# Shaping a minibinder against a Pseudodesulfovibrio anti-sigma factor

The target is an anti-sigma regulatory factor, a serine/threonine protein kinase from Pseudodesulfovibrio, and the binder is a 70-residue minibinder.

Target sequence: MAKEADMPGISLSIPSRADAVRWACLAIRGLLQGVTLDDEEKYHVELAVSEAATNSLRHAYNGEPGHEIGLRVSIDREKVVVEIVDTGRSLDPCLLECACLPPETEARQDSGGRGLFLIREVMDEVRVGRVDGRNVLRMTKSHKGLK

Starting design: SLEKFKGGFVIPVRFSNKALALILIEGVRLKAPDISIKEVEDIENVPPDPEEPLQAYIDKDFNVLIFIKD

A model of the two together, with the target as the first chain:
């Protein structure tokens, strides 16, 4: 809260391409080498970043090139906060609340809802919002010793 | 811009401190040991090396650009 401005972190901007998402995940893995989260917590953060950035690529931008995805990762001794930012289509509120939608539908749509379900399973808090034409997906992972 | 990055793309990265930049660079080297990493005075005017498919630049303010050729 009052100390958010002092959190160490990184900020990336990548094009809406699958290979760029892979490089962003490499950057996040590098960042997480310097934090006190355990291996499972780090793996969950990496997985959530990959799924969220892929969701922007495939669903917010409909697979179209020429767009950008913003990633902000902030860390401190107790938590990691990740924000994924795009300017694509708004996230369907039903997908966020009803992440367990029928598998047949999600399988045909290449896992938009399945990705959000996975993110909710591995992260402690997930919030989605839209501010000034930007979609912001904010995910938080807290070190398990703080709960 | 497009003139600097024909045939590829760039990932600009901002760090809150130098230690995080060094950690990122070491992590990238584990996956891509052949990456060319150079310190530069003016990161906004760095021309990409046309012979290098993967290159990174860091300035003294810890701004990092990673260039990936197509």
């Amino acid at each position: 809260m009052a100390k958010e401005a002092d959190m160490p972190g990184i900020s990336l901007s990548i094009p809406s391409r699958a290979d760029a998402v892979r490089w962003a995940c490499l950057a996040i893995r590098g960042l997480l080498q310097g934090v006190t989260l355990d291996d499972e917590e780090k793996y969950h953060v990496e997985l959530a970043v990959s799924e969220a950035a892929t969701n922007s690529l495939r669903h917010a931008y409909n697979g179209e090139p020429g767009h950008e995805i913003g990633l902000r990762v902030s860390i401190d001794r107790e938590k990691v906060v990740v924000e994924i930012v795009d300017t694509g289509r708004s996230l369907d509120p039903c997908l966020l609340e009803c992440a367990c939608l029928p598998p047949e539908t999600e399988a045909r749509q290449d896992s938009g809802g399945r990705g959000l379900f996975l993110i909710r399973e591995v992260m402690d808090e997930v919030r989605v919002g839209r501010v000034d034409g930007r979609n912001v997906l904010r995910m938080t992972k807290s070190h398990k010793g703080l709960k | 811009s497009l003139e600097k990055f024909k045939g590829g793309f760039v990932i600009p990265v901002r760090f809150s401190n130098k230690a995080l930049a060094l950690i990122l660079i070491e992590g990238v080297r584990l996956k891509a040991p052949d990456i060319s990493i150079k310190e530069v005075e003016d990161i906004e005017n760095v021309p990409p090396d046309p012979e290098e498919p993967l290159q990174a630049y860091i300035d003294k303010d810890f701004n990092v650009l990673i260039f990936i050729k197509d």

The site combines a target strand, Gly9 to Pro15, with a helix bearing Asp19, Ala20, Trp23, Leu26, Ala27 and Leu31. Arg17 lies in the loop between them. The binder sets its first strand alongside the target's strand and its helix against the target's helix.

All structures and outcomes here are computed rather than measured, so every effect on binding is a prediction. Each trial edits the working design, the best so far, and is compared with it.

## The first strand and the loop after it

Q: Val13, in the binder's first strand, rests against target Leu12. How would V13N change engagement with the target?

A: It is predicted to weaken engagement, so Val13 stays. The variant has no reliable bound pose. A likely reason is that asparagine puts a polar amide against a hydrocarbon side chain, and it also suits a strand less well than valine does.

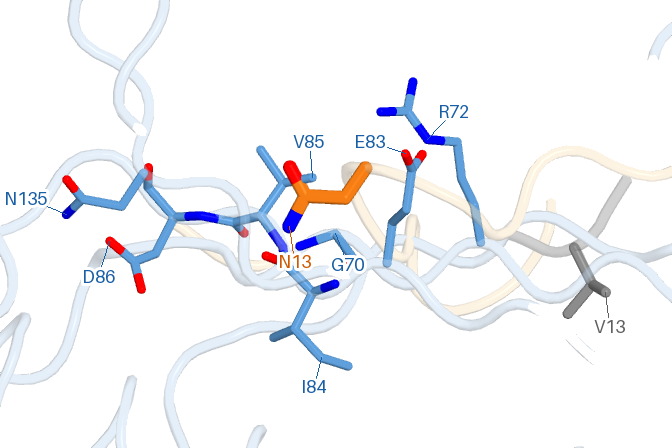
V13N laid onto the earlier design's pose, with the old side chain gray, the new one orange and target residues, including Arg72, Glu83 and Val85, blue. These views use one predicted model apiece and draw its polar contacts as dashes; the discussion ignores those that don't recur across predictions.

Q: Binder Phe9, in the first strand, touches target Pro15, Arg17, Asp19 and Ala20, while binder Phe15, in the following loop, touches target Ile10. How does a variant with F9D and F15Y bind compared with the working design?

A: It is expected to bind more weakly, and neither edit is kept. Its placement on the target is uncertain. Aspartate removes a broad ring and may be repelled by target Asp19, but the added hydroxyl of tyrosine could also contribute.

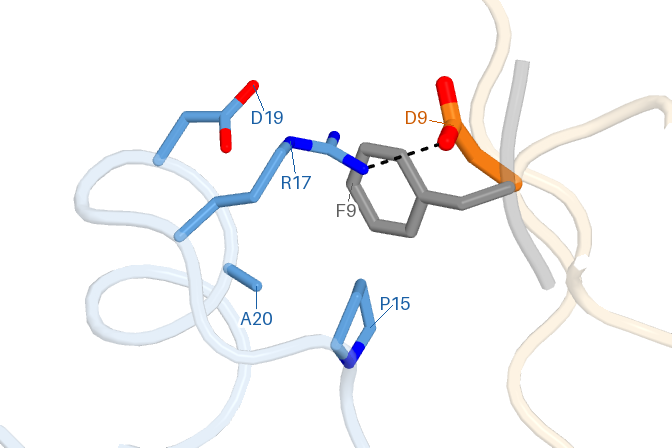
F9D with target Pro15, Arg17, Asp19 and Ala20.

Q: The binder's loop residue Ser16 touches target Pro8 and hydrogen-bonds to the backbone of Gly9, and its helix residue Leu24 meets target Ala27. Are S16Y and L24I together a gain, a loss or neutral for binding?

A: A predicted loss, and both are dropped. No dependable pose emerges. Tyrosine may crowd the close approach of the two backbones, or isoleucine may fit the helix poorly; this trial cannot separate the two.

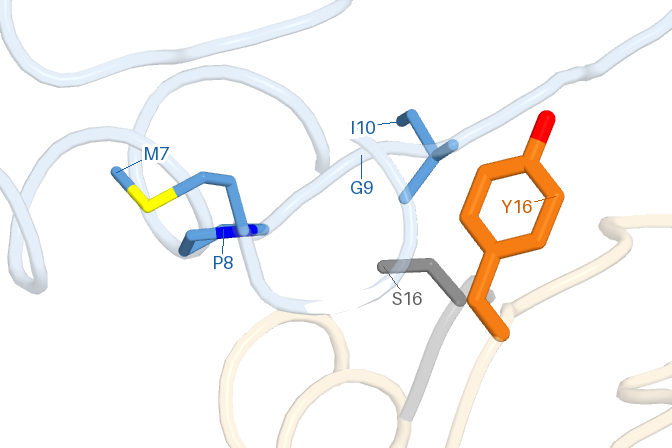
S16Y with target Met7, Pro8, Gly9 and Ile10.

Q: Ile11, in the binder's first strand, lies against target Leu12, Ile14 and Trp23. How does I11Q alter the interaction?

A: The modelled interaction is diminished, and the starting design stays in place. The new contacts cannot be assigned with confidence. All three target partners are hydrophobic, so glutamine would probably give up water there without finding good hydrogen bonds in return.

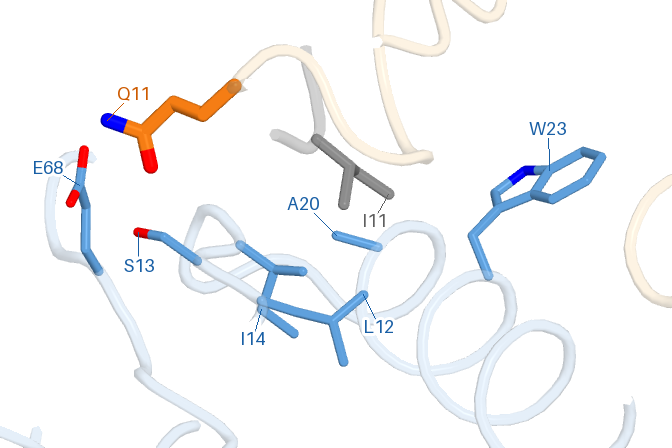
I11Q laid onto the earlier design's pose, with target residues including Leu12, Ile14 and Trp23.

## The binder's helix

Q: In the binder's helix, Ile23 only grazes target Gly30, Leu31, Gln33 and Gly34, and binder Leu30 has no steady partner. What would I23A with L30E do to engagement?

A: The pair is predicted to strengthen it, and both edits enter the working design. Ala23 brushes target Gly30 and Leu31, and Glu30 just reaches target Arg29. Elsewhere, binder Pro12 gains a backbone hydrogen bond with target Ser13, and binder Val28 settles against target Trp23. The small alanine may let the helix seat better, while glutamate offers a charge complementary to the arginine. Neither edit can be credited alone.

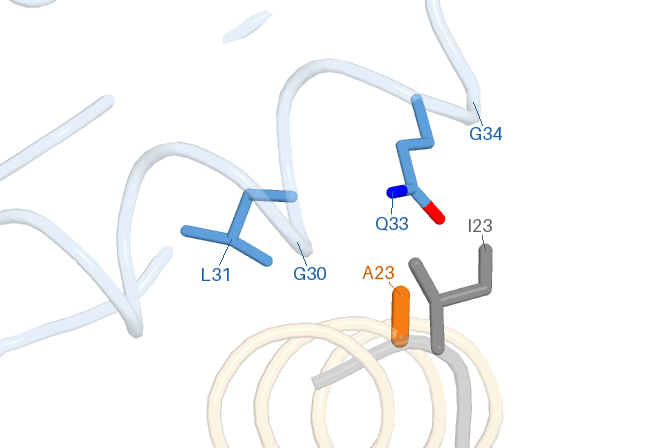
I23A with target Gly30, Leu31, Gln33 and Gly34.

Q: Leu20, early in the binder's helix, contacts target Pro8, Gly9 and Leu31. How does the L20I variant compare with the working design?

A: Its predicted binding is weaker, so Leu20 stays. The variant finds no convincing position on the target. Isoleucine matches leucine in size but branches closer to the backbone, which suggests that shape matters here.

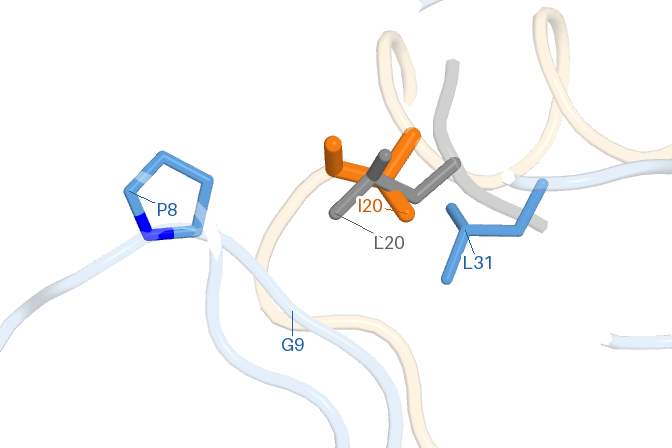
L20I with target Pro8, Gly9 and Leu31.

Q: L20V replaces the same binder leucine, beside target Pro8, Gly9 and Leu31, with valine. Is that a gain, a loss or neutral?

A: A computed loss, again without a trustworthy pose, and the edit is set aside. Valine shares isoleucine's early branching. Both may lack leucine's reach, and both are less comfortable in a helix.

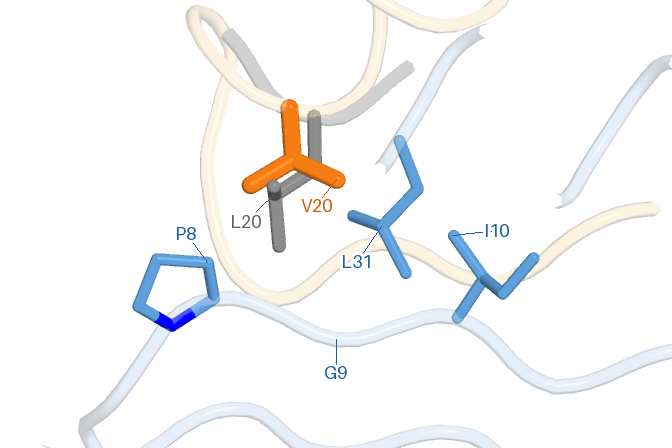
L20V with target Pro8, Gly9, Ile10 and Leu31.

## The strands and the loop before the helix

Q: Ile68, in the binder's fourth strand, leans on target Trp23. How does I68A affect the interaction?

A: It is predicted to diminish it, and Ile68 is retained. The bound arrangement is unresolved, but alanine's methyl group is probably too short to cover the tryptophan ring.

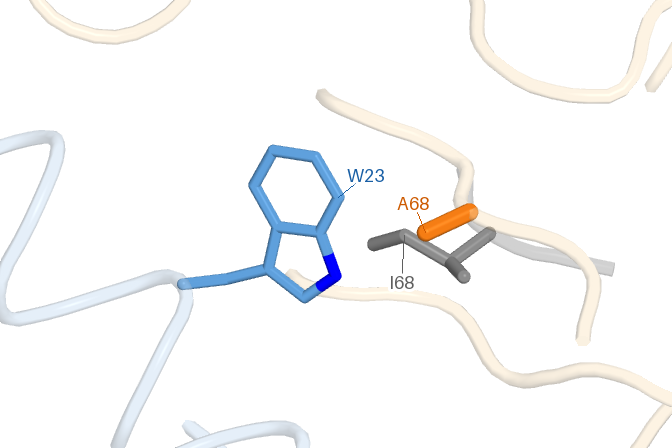
I68A with target Trp23.

Q: How would I68P, at that same binder contact with target Trp23, change engagement?

A: It greatly weakens predicted engagement and is discarded. No reliable pose is found. Proline lacks a backbone amide hydrogen and restricts the chain's geometry, so it may distort the strand as well as remove the isoleucine contact. That would explain a larger penalty than alanine's.

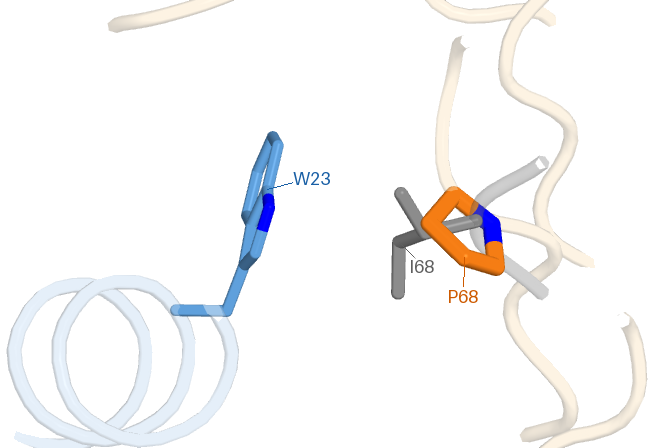
I68P laid onto the earlier design's pose, with target Trp23.

Q: In the working design, which now carries Ala23 and Glu30, binder Ile11 touches target Leu12 and Ile14. How does an I11Q variant bind in this setting?

A: Far more weakly than the working design, by prediction, so Ile11 stays. Its placement is again uncertain. Glutamine fares poorly in both backgrounds, supporting the inference that this patch needs a nonpolar partner.

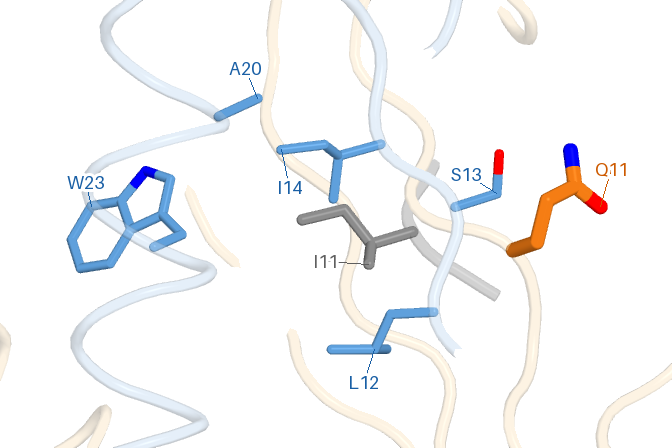
I11Q with target Leu12, Ser13, Ile14, Ala20 and Trp23.

Q: The binder's loop residue Phe15 sits against target Ile10. Does F15W count as a gain, a loss or neutral?

A: A large predicted gain, and Trp15 joins the working design. It only skims target Ile10, while binder Leu24 picks up a contact with target Leu12. The larger ring may adjust how the loop and helix sit, but the contacts alone do not explain so large an effect.

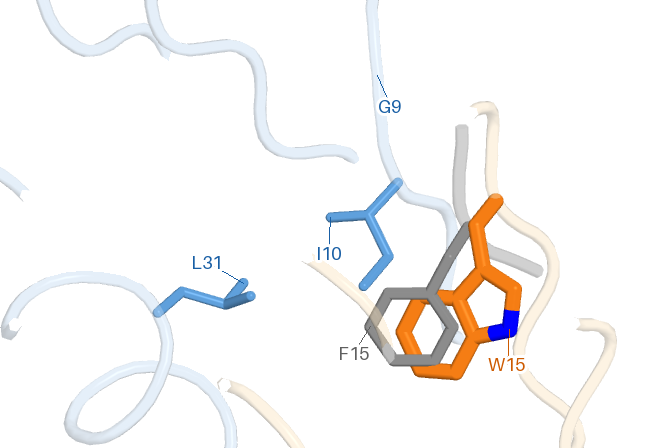
F15W with target Gly9, Ile10 and Leu31.

## Around target Trp23

Q: Val28, in the binder's helix, contacts target Trp23 and Ala27, and Leu54, in the binder's third strand, also meets Trp23. How do V28E and L54A together alter the interaction?

A: The computed interaction is sharply diminished, and neither edit is carried forward. The variant has no well-defined pose. Adding a charge and shortening a leucine probably strip hydrophobic cover from the tryptophan, though each edit's share is unknown.

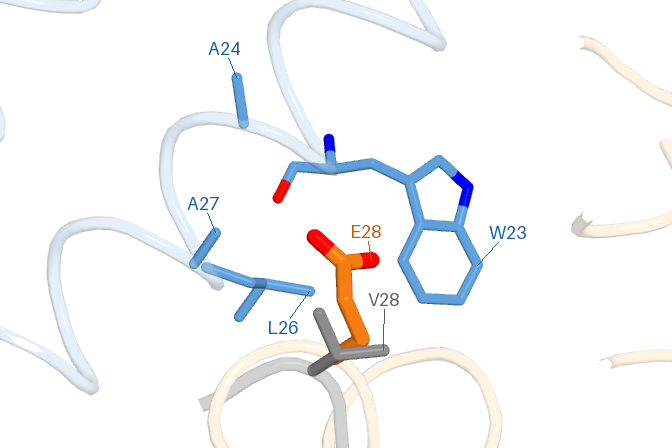
V28E laid onto the earlier design's pose, with target Trp23, Ala24, Leu26 and Ala27.

Q: How would L54Y, changing only the binder's third-strand contact with target Trp23, affect engagement?

A: It is predicted to strengthen engagement greatly, and the working design takes Tyr54. The tyrosine still lies against Trp23. Binder Leu2 gains contacts with target Ser13, Ile14 and Pro15, while binder Leu24 loses target Leu12. An aromatic ring may offer the tryptophan a broader surface, and the newly engaged N-terminus may also help.

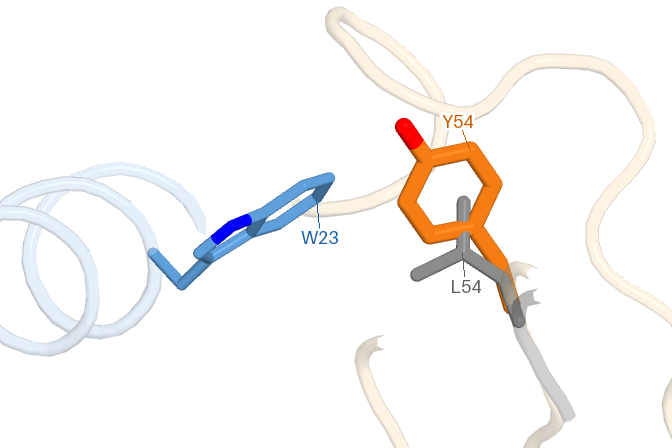
L54Y with target Trp23.

## From target Pro15 along the helix

Q: Binder Phe9 spans target Pro15, Arg17, Asp19 and Ala20. How does the F9M variant bind relative to the working design?

A: It is modelled as binding more weakly, so Phe9 stays. Methionine keeps target Pro15, Asp19 and Ala20 and reaches Trp23, but loses Arg17. Binder Leu2 also leaves target Ser13, Ile14 and Pro15. A flexible chain may fill this spot less well than a flat ring.

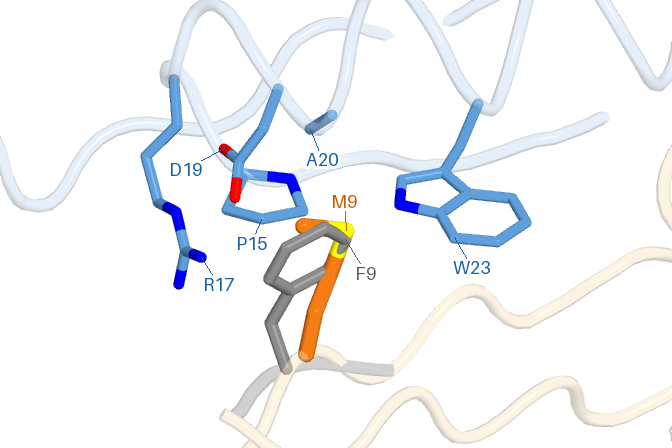
F9M with target Pro15, Arg17, Asp19, Ala20 and Trp23.

Q: Binder Val28 touches target Trp23 and Ala27, whereas Asp42, in a binder loop, makes no lasting target contact. Is V28F with D42S a gain, a loss or neutral?

A: A predicted loss, and both edits are dropped. Phe28 adds target Leu26 and binder Phe9 reaches target Trp23, but binder Leu2 loses its hold on the target strand. Ser42 has no steady partner either. The bulky ring may shift the binder, although an effect of D42S cannot be excluded.

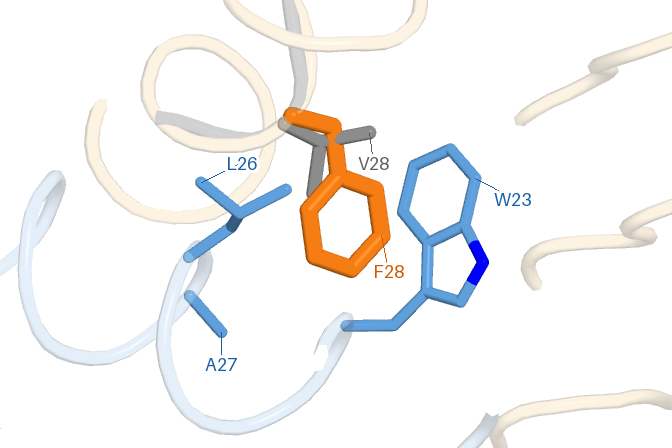
V28F with target Trp23, Leu26 and Ala27.

Q: What does F9N do to the interaction, replacing the binder ring that lies on target Pro15, Arg17, Asp19 and Ala20?

A: The predicted interaction is greatly diminished, and Phe9 is kept. Asparagine hydrogen-bonds to target Arg17 and Asp19 and touches Ala20, but loses Pro15, and binder Leu2 again comes off the target strand. The new hydrogen bonds, which compete with water, apparently cannot replace the ring's packing.

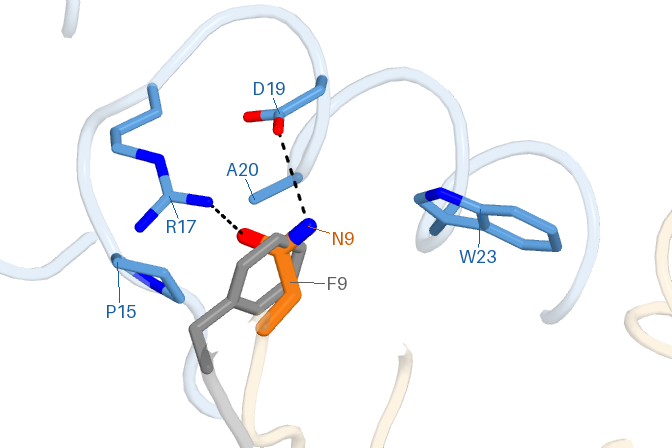
F9N with target Pro15, Arg17, Asp19, Ala20 and Trp23.

Q: Leu2, in the binder's N-terminal loop, contacts target Ser13, Ile14, Pro15 and Glu68. How would L2I change engagement?

A: It is expected to weaken engagement, so Leu2 stays. Ile2 makes no steady target contact, and binder Glu3 loses both target Pro15 and its salt bridge with Arg17. In the binder's helix, Ala23 loses target Leu31 while Leu24 regains target Leu12. The different branching probably keeps the N-terminus from lying against the target.

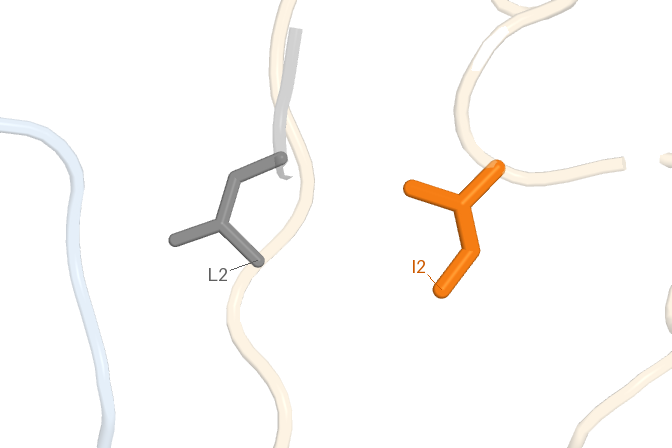
L2I with the old binder laid onto the new pose and no target residue close enough to be drawn.

## The whole interface

The best design of the series carries F15W, I23A, L30E and L54Y. It ranks far above the start in predicted binding, and its interface is modelled with confidence.

Final design: SLEKFKGGFVIPVRWSNKALALALIEGVREKAPDISIKEVEDIENVPPDPEEPYQAYIDKDFNVLIFIKD

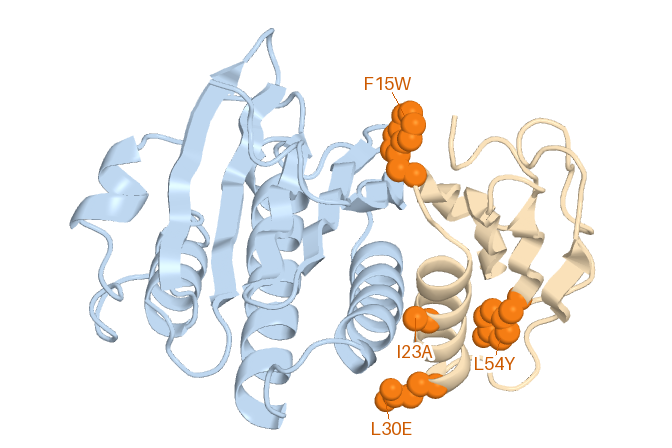
The final complex, with the target pale blue, the binder pale orange and the side chains that differ from the start shown as orange spheres.

The predictions favor a binder that pairs with the target's strand and supports that pairing with nonpolar side chains. Binder Pro12 and Arg14 form backbone hydrogen bonds with target Ser13 and Ser11, while binder Ile11 and Val13 cover target Ile10, Leu12 and Ile14. Aromatic rings are preferred at either end of this binder segment: phenylalanine at position 9 and tryptophan at position 15, which touches target Ser11 in the final model.

They also favor hydrophobic cover for target Trp23, including binder Val28, Ile68 and an aromatic Tyr54. Leucine is the preferred shape at binder positions 2 and 20. A small Ala23 and an acidic Glu30 are favored as a pair, and in the final model binder Glu30 forms a salt bridge with target Arg29, as binder Glu3 and Asp70 do with target Arg17.

The predictions argue against polar replacements at binder positions 9, 11 and 13, side chains that branch near the backbone at 2 and 20, and alanine or proline at 68. They also caution against judging an edit by its local contacts alone, since added packing or hydrogen bonds can come with the loss of contacts elsewhere.